# Shaping a minibinder for the helical surface of FlgN

The binder covers a long, helical surface of the bacterial flagellar protein FlgN, where leucines, isoleucines and aromatic side chains lie among charged residues.

Target sequence: MASHSFTVPEPGAPAAVRPEGELLQRLLDLYREETEIYGRVLELSREQGRLVRAGSSLGDVRRVLEQKKKCLETISRLERMEQRNKQEWERRRHGFSRSGRLRLQQALDGVSGLIEEILACEEQNDMELIEQASAI

Starting minibinder, 92 residues: EVDLIYLDLEVQVFLDKRLSRAKTEFGSDKGKKKKKILLKKKIKIRKKRRMKIIKKLVRIVLKEEIKKGKEGDDEELKEIERLLKKMKSIFK

The two are predicted to dock like this:
Amino acid sequence: MASHSFTVPEPGAPAAVRPEGELLQRLLDLYREETEIYGRVLELSREQGRLVRAGSSLGDVRRVLEQKKKCLETISRLERMEQRNKQEWERRRHGFSRSGRLRLQQALDGVSGLIEEILACEEQNDMELIEQASAI
Amino acid sequence: EVDLIYLDLEVQVFLDKRLSRAKTEFGSDKGKKKKKILLKKKIKIRKKRRMKIIKKLVRIVLKEEIKKGKEGDDEELKEIERLLKKMKSIFK
């Protein structure tokens, strides 16, 4: 008989409560993925600014905008996929460890900070676009 | 060109909404009414600034079309007006 006995048993009945660590890791993974995607949006926002300053074609700018939109659609999909996990965390969070709650808060602060960086870049791009459009 | 402005707006509106959710998710700013009011005020100010920018850009585009001798192009003016109404509904 082969020694392949590492088969994981099926989870028990639906009444079992998921451990804090499992739920936390799922949500940390969500925000890590969001951070990666928002990092890409920030780079696209910076590329948009460079294209405008260089007088690049409207087709190039449109392509960047469409890529940003695809990134945001992925964010929306990830959020929908994890909605139940978020709801479970919100319901149970006061019974979770302080360290676990802190780790998740730090991940959310990271996402918020990236979004703020992107918005600042977008505002700078808007101002530069007006400057160029006025010069024409 | 106006449709590029609309695409840019969609991105910015999404980001504002997500920022608000991220700042308040799982009680991040729990029960701090003052911080919540300040965040809402900051978002409103950003929306106002963007609407001013959009109006400037649309005005510039309209002046460019008039300079090219596009007098009485009612279909283009109707399309711009429709897009402006759509933008206003997004910023509500």

The binder's first helix runs past target L58, L65, L72 and I115, and the following loop reaches target W89. Its second helix lies along target L119, D126 and I130. All structures and binding effects here are computed rather than measured, so they may be mistaken. Each mutant is made from, and compared with, the best design so far, called the incumbent.

## 1. L19Y/F26I

L19Y/F26I is predicted to leave affinity about as it is. Binder Y19 meets target S112, I115 and E116, just as leucine does. In the loop, the smaller I26 loses target L108 but keeps K86, W89, E90 and L104, which may be enough. The starting design remains the incumbent.

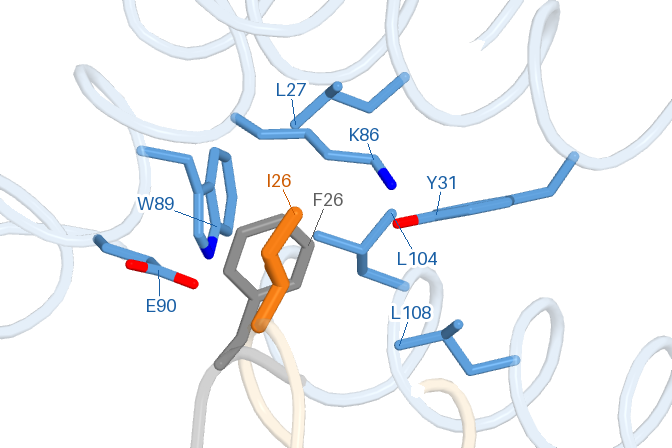
F26I, with the old side chain gray, the new one orange, and target residues including W89, L104 and L108 blue. Here and below, any dashes link polar atoms that lie close in one sampled model; some don't hold up in repeat predictions, and the text doesn't count them.

## 2. F14M/L19F

The F14M/L19F mutant is expected to bind about as well as the incumbent. Methionine at binder position 14 keeps target L72 but loses I75, while phenylalanine at 19 adds target L119. Hydrophobic contact gained may offset contact lost. Neither substitution is kept.

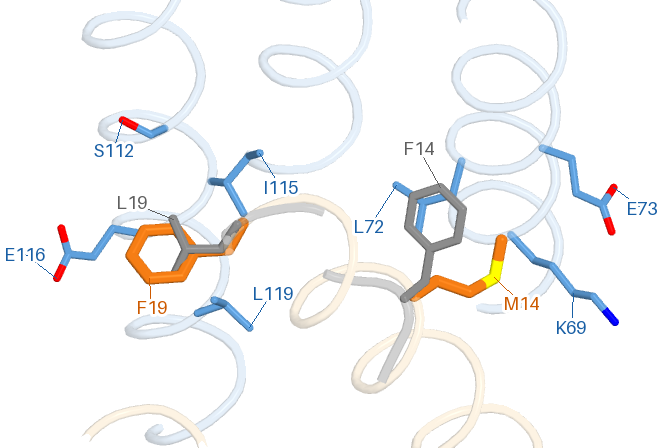
F14M and L19F with target residues including L72, I115 and L119.

## 3. L19Y/R50K

In silico, the affinity of L19Y/R50K improves over the incumbent's. Binder R50 only grazes target D126, whereas K50 forms a salt bridge with it. Binder Y19 keeps leucine's neighbours, and binder D8 gains a hydrogen bond to target Q48. The new charge pair is a plausible cause, though the substitutions are not tested separately. Both carry forward.

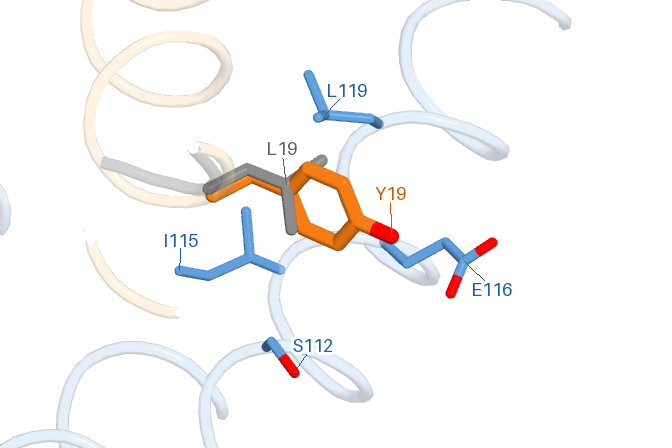
L19Y beside target S112, I115, E116 and L119.

## 4. Q12R/I60M

Q12R/I60M seems neutral for predicted binding. Binder Q12 hydrogen-bonds to target E122 and D126, and arginine trades those bonds for a salt bridge to D126. Binder M60 keeps target A133 and exchanges I136 for I130. These look like even trades, and the incumbent stands.

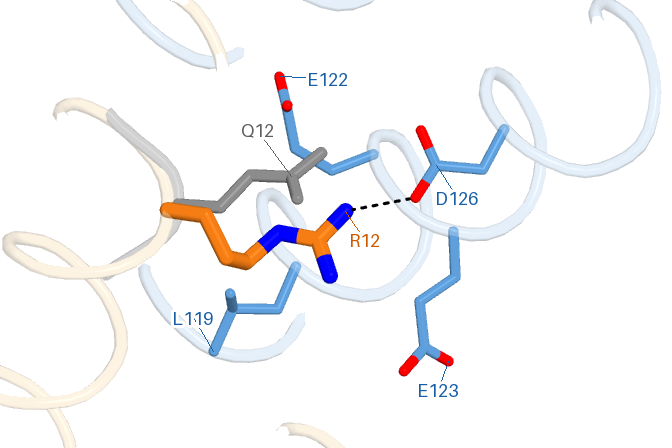
Q12R near target L119, E122, E123 and D126.

## 5. Y19L/I53Y

Y19L/I53Y leaves modelled affinity essentially unchanged. The restored leucine touches the same target residues as tyrosine, while binder position 53 shifts from target L129 and I130 to D126 and M127. Tyrosine at 19 thus appears dispensable, which points indirectly to K50 for the earlier gain. The incumbent keeps Y19 and I53.

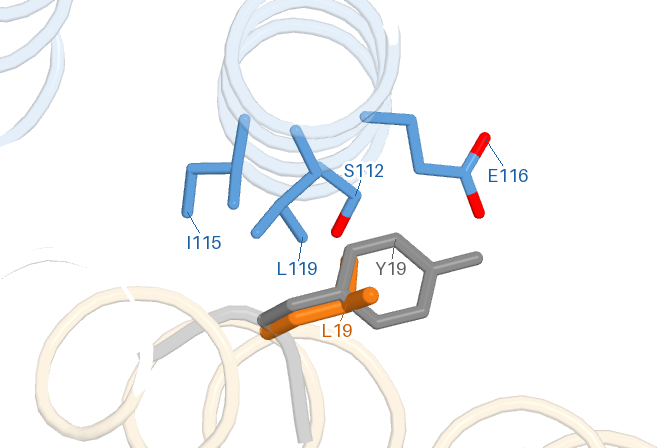
Y19L beside target S112, I115, E116 and L119.

## 6. L4M/A22M

L4M/A22M is predicted to bind about as avidly as the incumbent. Binder M4 adds target V61 to leucine's contacts, and M22 reaches target L108 and V111 where alanine rests on S112. The longer side chains find more hydrophobic surface without evident benefit, and neither is adopted.

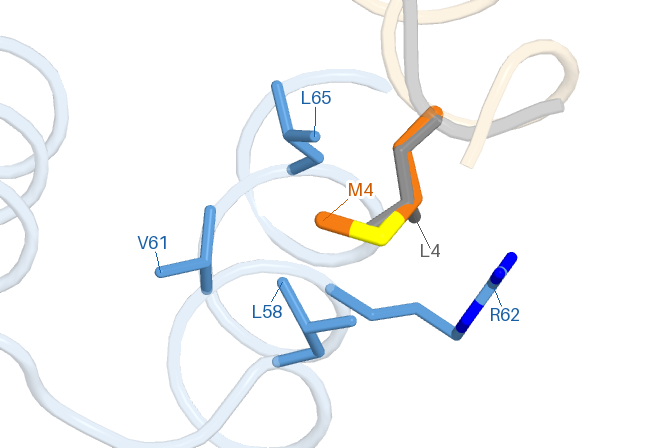
L4M among target L58, V61, R62 and L65.

## 7. L4I/G27L

The computed affinity of L4I/G27L rises above the incumbent's. Binder I4 keeps target L58, R62 and L65, and binder L27, like glycine, only brushes target E90 and R93, so direct contacts do not explain the gain. Elsewhere, binder K32 and K42 gain salt bridges to target E90 and E116, respectively. Replacing a flexible glycine may steady the loop, but either substitution could be responsible. This mutant becomes the incumbent.

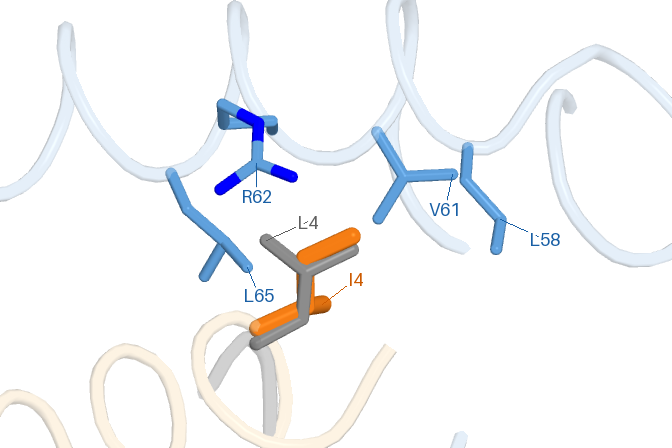
L4I among target L58, V61, R62 and L65.

## 8. R18Q/R46M

R18Q/R46M seems to hurt predicted binding. Binder R18 hydrogen-bonds to target S76, a bond the shorter glutamine lacks. Binder R46 lies against target L119, which methionine hardly reaches. Both substitutions also remove positive charge near acidic target residues, so either could be costly. Neither carries forward.

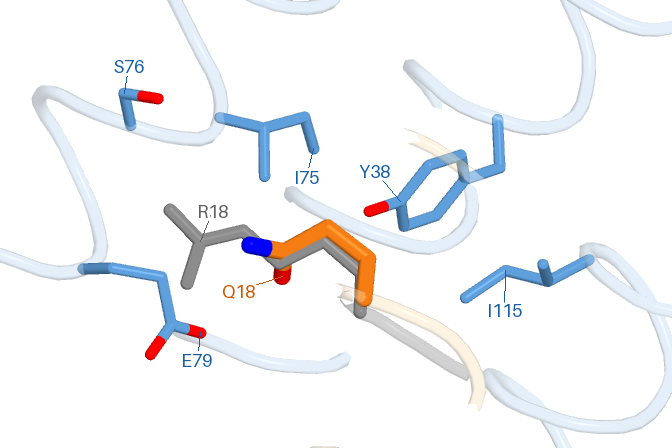
R18Q with target Y38, I75, S76, E79 and I115.

## 9. E1M/L7S

E1M/L7S is expected to leave affinity where it is. Binder E1 makes little contact, whereas M1 meets target L129. Serine at binder position 7 still touches target L65, suggesting that leucine's bulk is not essential there. The incumbent is unchanged.

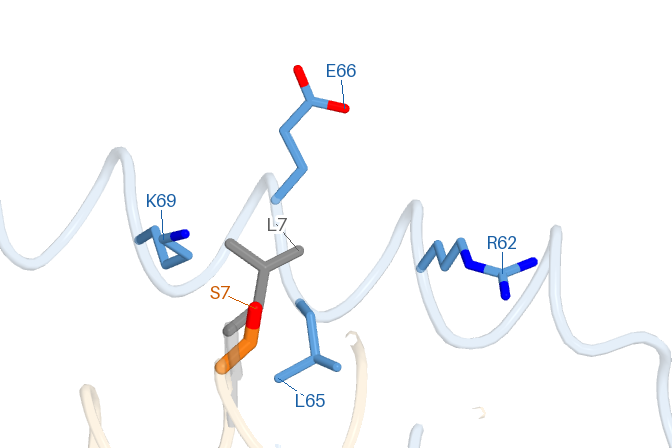
L7S beside target R62, L65, E66 and K69.

## 10. V11A/F14H

V11A/F14H is predicted to bind less avidly than the incumbent. Binder V11 rests on target L72, but alanine scarcely reaches it. Binder H14 keeps phenylalanine's contacts with target L72 and I75 and adds a hydrogen bond to target Y38. That bond may not repay thinner packing and a more polar ring on a hydrophobic patch. The pair is dropped.

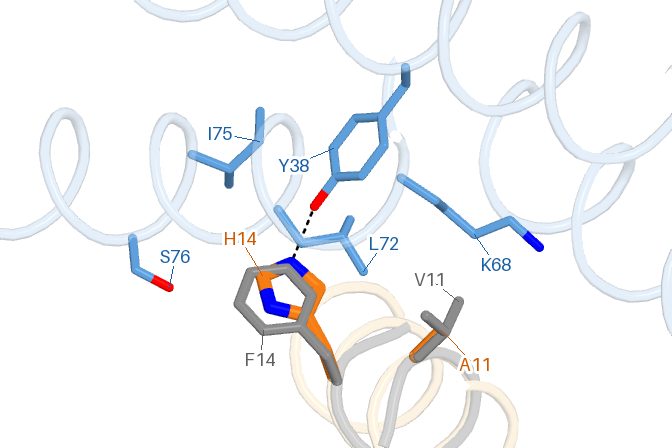
V11A and F14H with target residues including Y38, L72 and I75.

## 11. A22G/R46A

In silico, the affinity of A22G/R46A falls far below the incumbent's. Glycine largely gives up alanine's contact with target S112 and may destabilize the binder's helix. Trimming binder R46 removes its packing against target L119, and the bridge from binder K42 to target E116 also disappears. Any of these losses could contribute, and the incumbent stays.

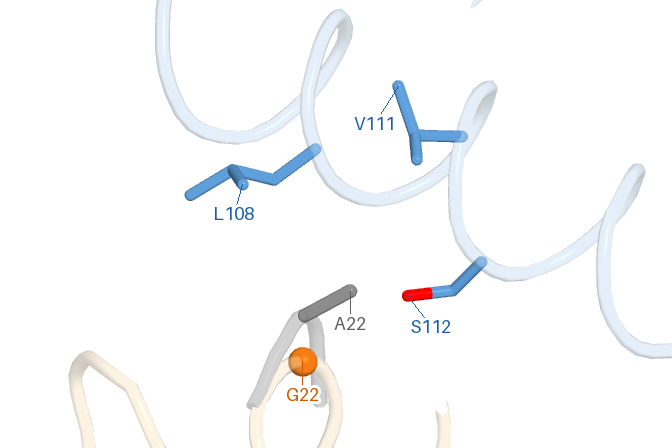
A22G near target L108, V111 and S112.

## 12. K50Y/K56A

K50Y/K56A seems to hurt modelled binding severely. Tyrosine cannot replace binder K50's salt bridge to target D126 and only skims target L119. Binder A56 still touches target I130, as lysine does. The broken bridge is the likelier cause, although both substitutions remove a positive charge. Both are discarded.

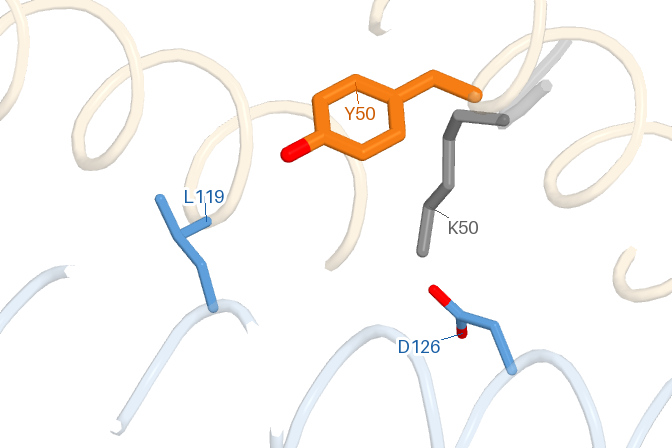
K50Y with target L119 and D126.

## 13. R21K/K35V

R21K/K35V leaves predicted affinity much as it is. Neither binder position makes lasting contact with FlgN before or after substitution, which probably explains the indifference. Neither change is kept.

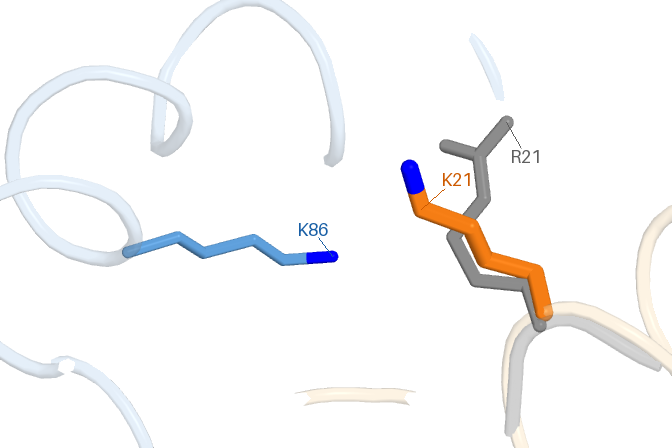
R21K with target K86.

## 14. E1M/I53R

E1M/I53R is expected to bind about as well as the incumbent. Binder M1 now settles against target L58. Binder R53 keeps isoleucine's contacts and adds salt bridges to target E123 and D126, while binder D8 loses its bond to target Q48. The new bridges may only repay the cost of stripping water from the charges. The incumbent holds.

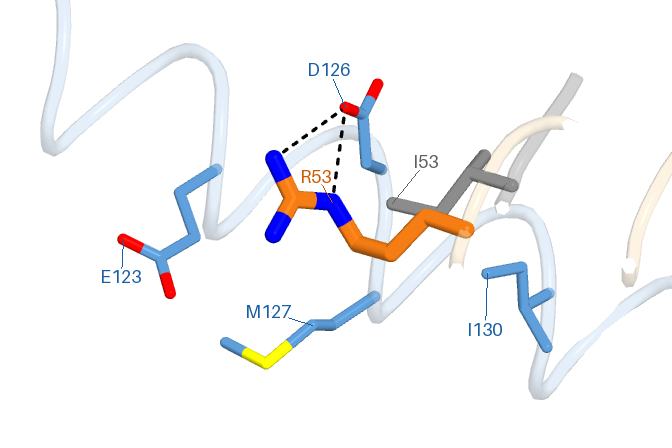
I53R beside target E123, D126, M127 and I130.

## 15. I53A/L57M

The computed affinity of I53A/L57M is on par with the incumbent's. Alanine loses most of isoleucine's contact with target D126 and I130, while binder M57 preserves packing against target L129 and I130. With tyrosine and arginine also tolerated, binder position 53 appears permissive. The mutant is set aside.

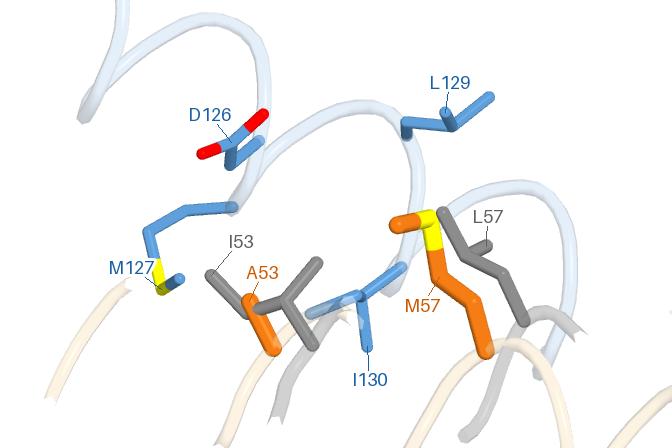
I53A and L57M with target D126, M127, L129 and I130.

## 16. I4V/I60D

I4V/I60D appears to weaken predicted binding. The shorter valine keeps target R62 but loses L58 and L65. Aspartate brings a charge to binder position 60 and nearly abandons isoleucine's contact with target A133. Reduced hydrophobic packing at either site could explain the decline, and the incumbent retains both isoleucines.

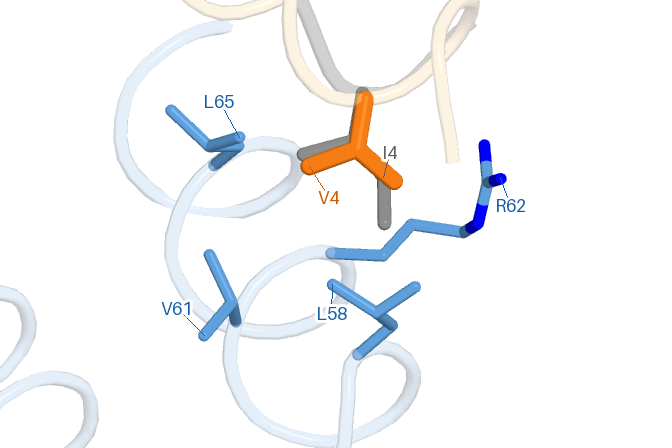
I4V among target L58, V61, R62 and L65.

## 17. D16L/R18Q

D16L/R18Q is predicted to weaken affinity. Binder L16 lies against target L119, which aspartate only grazes, but Q18 again lacks the hydrogen bond to target S76. Both mutants containing R18Q decline, and both lose contact between binder I4 and target L65. This implicates R18Q without isolating it. The incumbent remains.

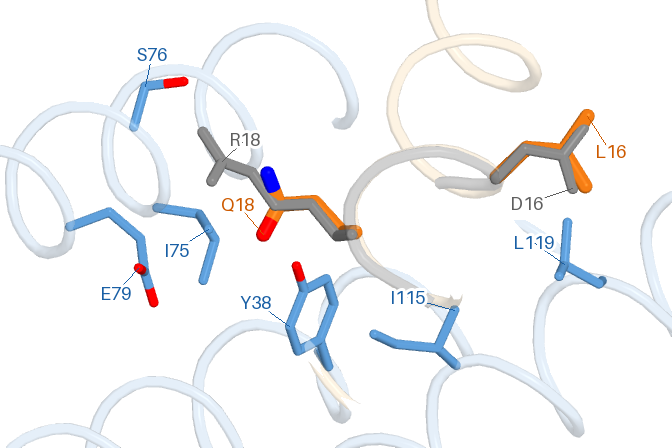
D16L and R18Q with target residues including S76, E79 and L119.

## What FlgN wants from a binder

The best design overall is mutant 7, which carries L4I/L19Y/G27L/R50K and is predicted to bind far better than the starting design.

Final sequence: EVDIIYLDLEVQVFLDKRYSRAKTEFLSDKGKKKKKILLKKKIKIRKKRKMKIIKKLVRIVLKEEIKKGKEGDDEELKEIERLLKKMKSIFK

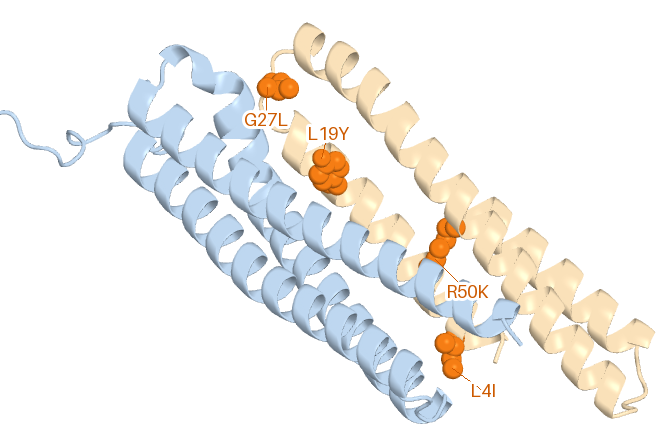
The final complex, with the target pale blue, the binder pale orange, and side chains that differ from the start as orange spheres.

The predictions favor a hydrophobic strip supported by positive side chains, although paired substitutions make each position's role an inference. On the first helix, they favor binder I4 against target L58 and L65, and nonpolar V11 and F14 over the target's L72 and I75 patch. On the second, hydrophobic residues at binder positions 57 and 60 suit target L129, I130 and A133. Binder L15, never varied, covers target Y38, I115, I118 and L119, while loop residue F26 sits against target W89.

Among charged residues, the predictions favor lysine at binder position 50 opposite target D126, arginine at 18 reaching target S76, and arginine at 46 along target L119. Binder position 19 accepts leucine or an aromatic ring, and positions 1, 7 and 53 tolerate quite different chemistry.

The changes to avoid are those that accompany weaker predicted binding: shrinking binder positions 4 or 11, placing a polar ring at 14, glycine at 22 or an acid at 60, and removing the positive side chains at 18, 46 or 50.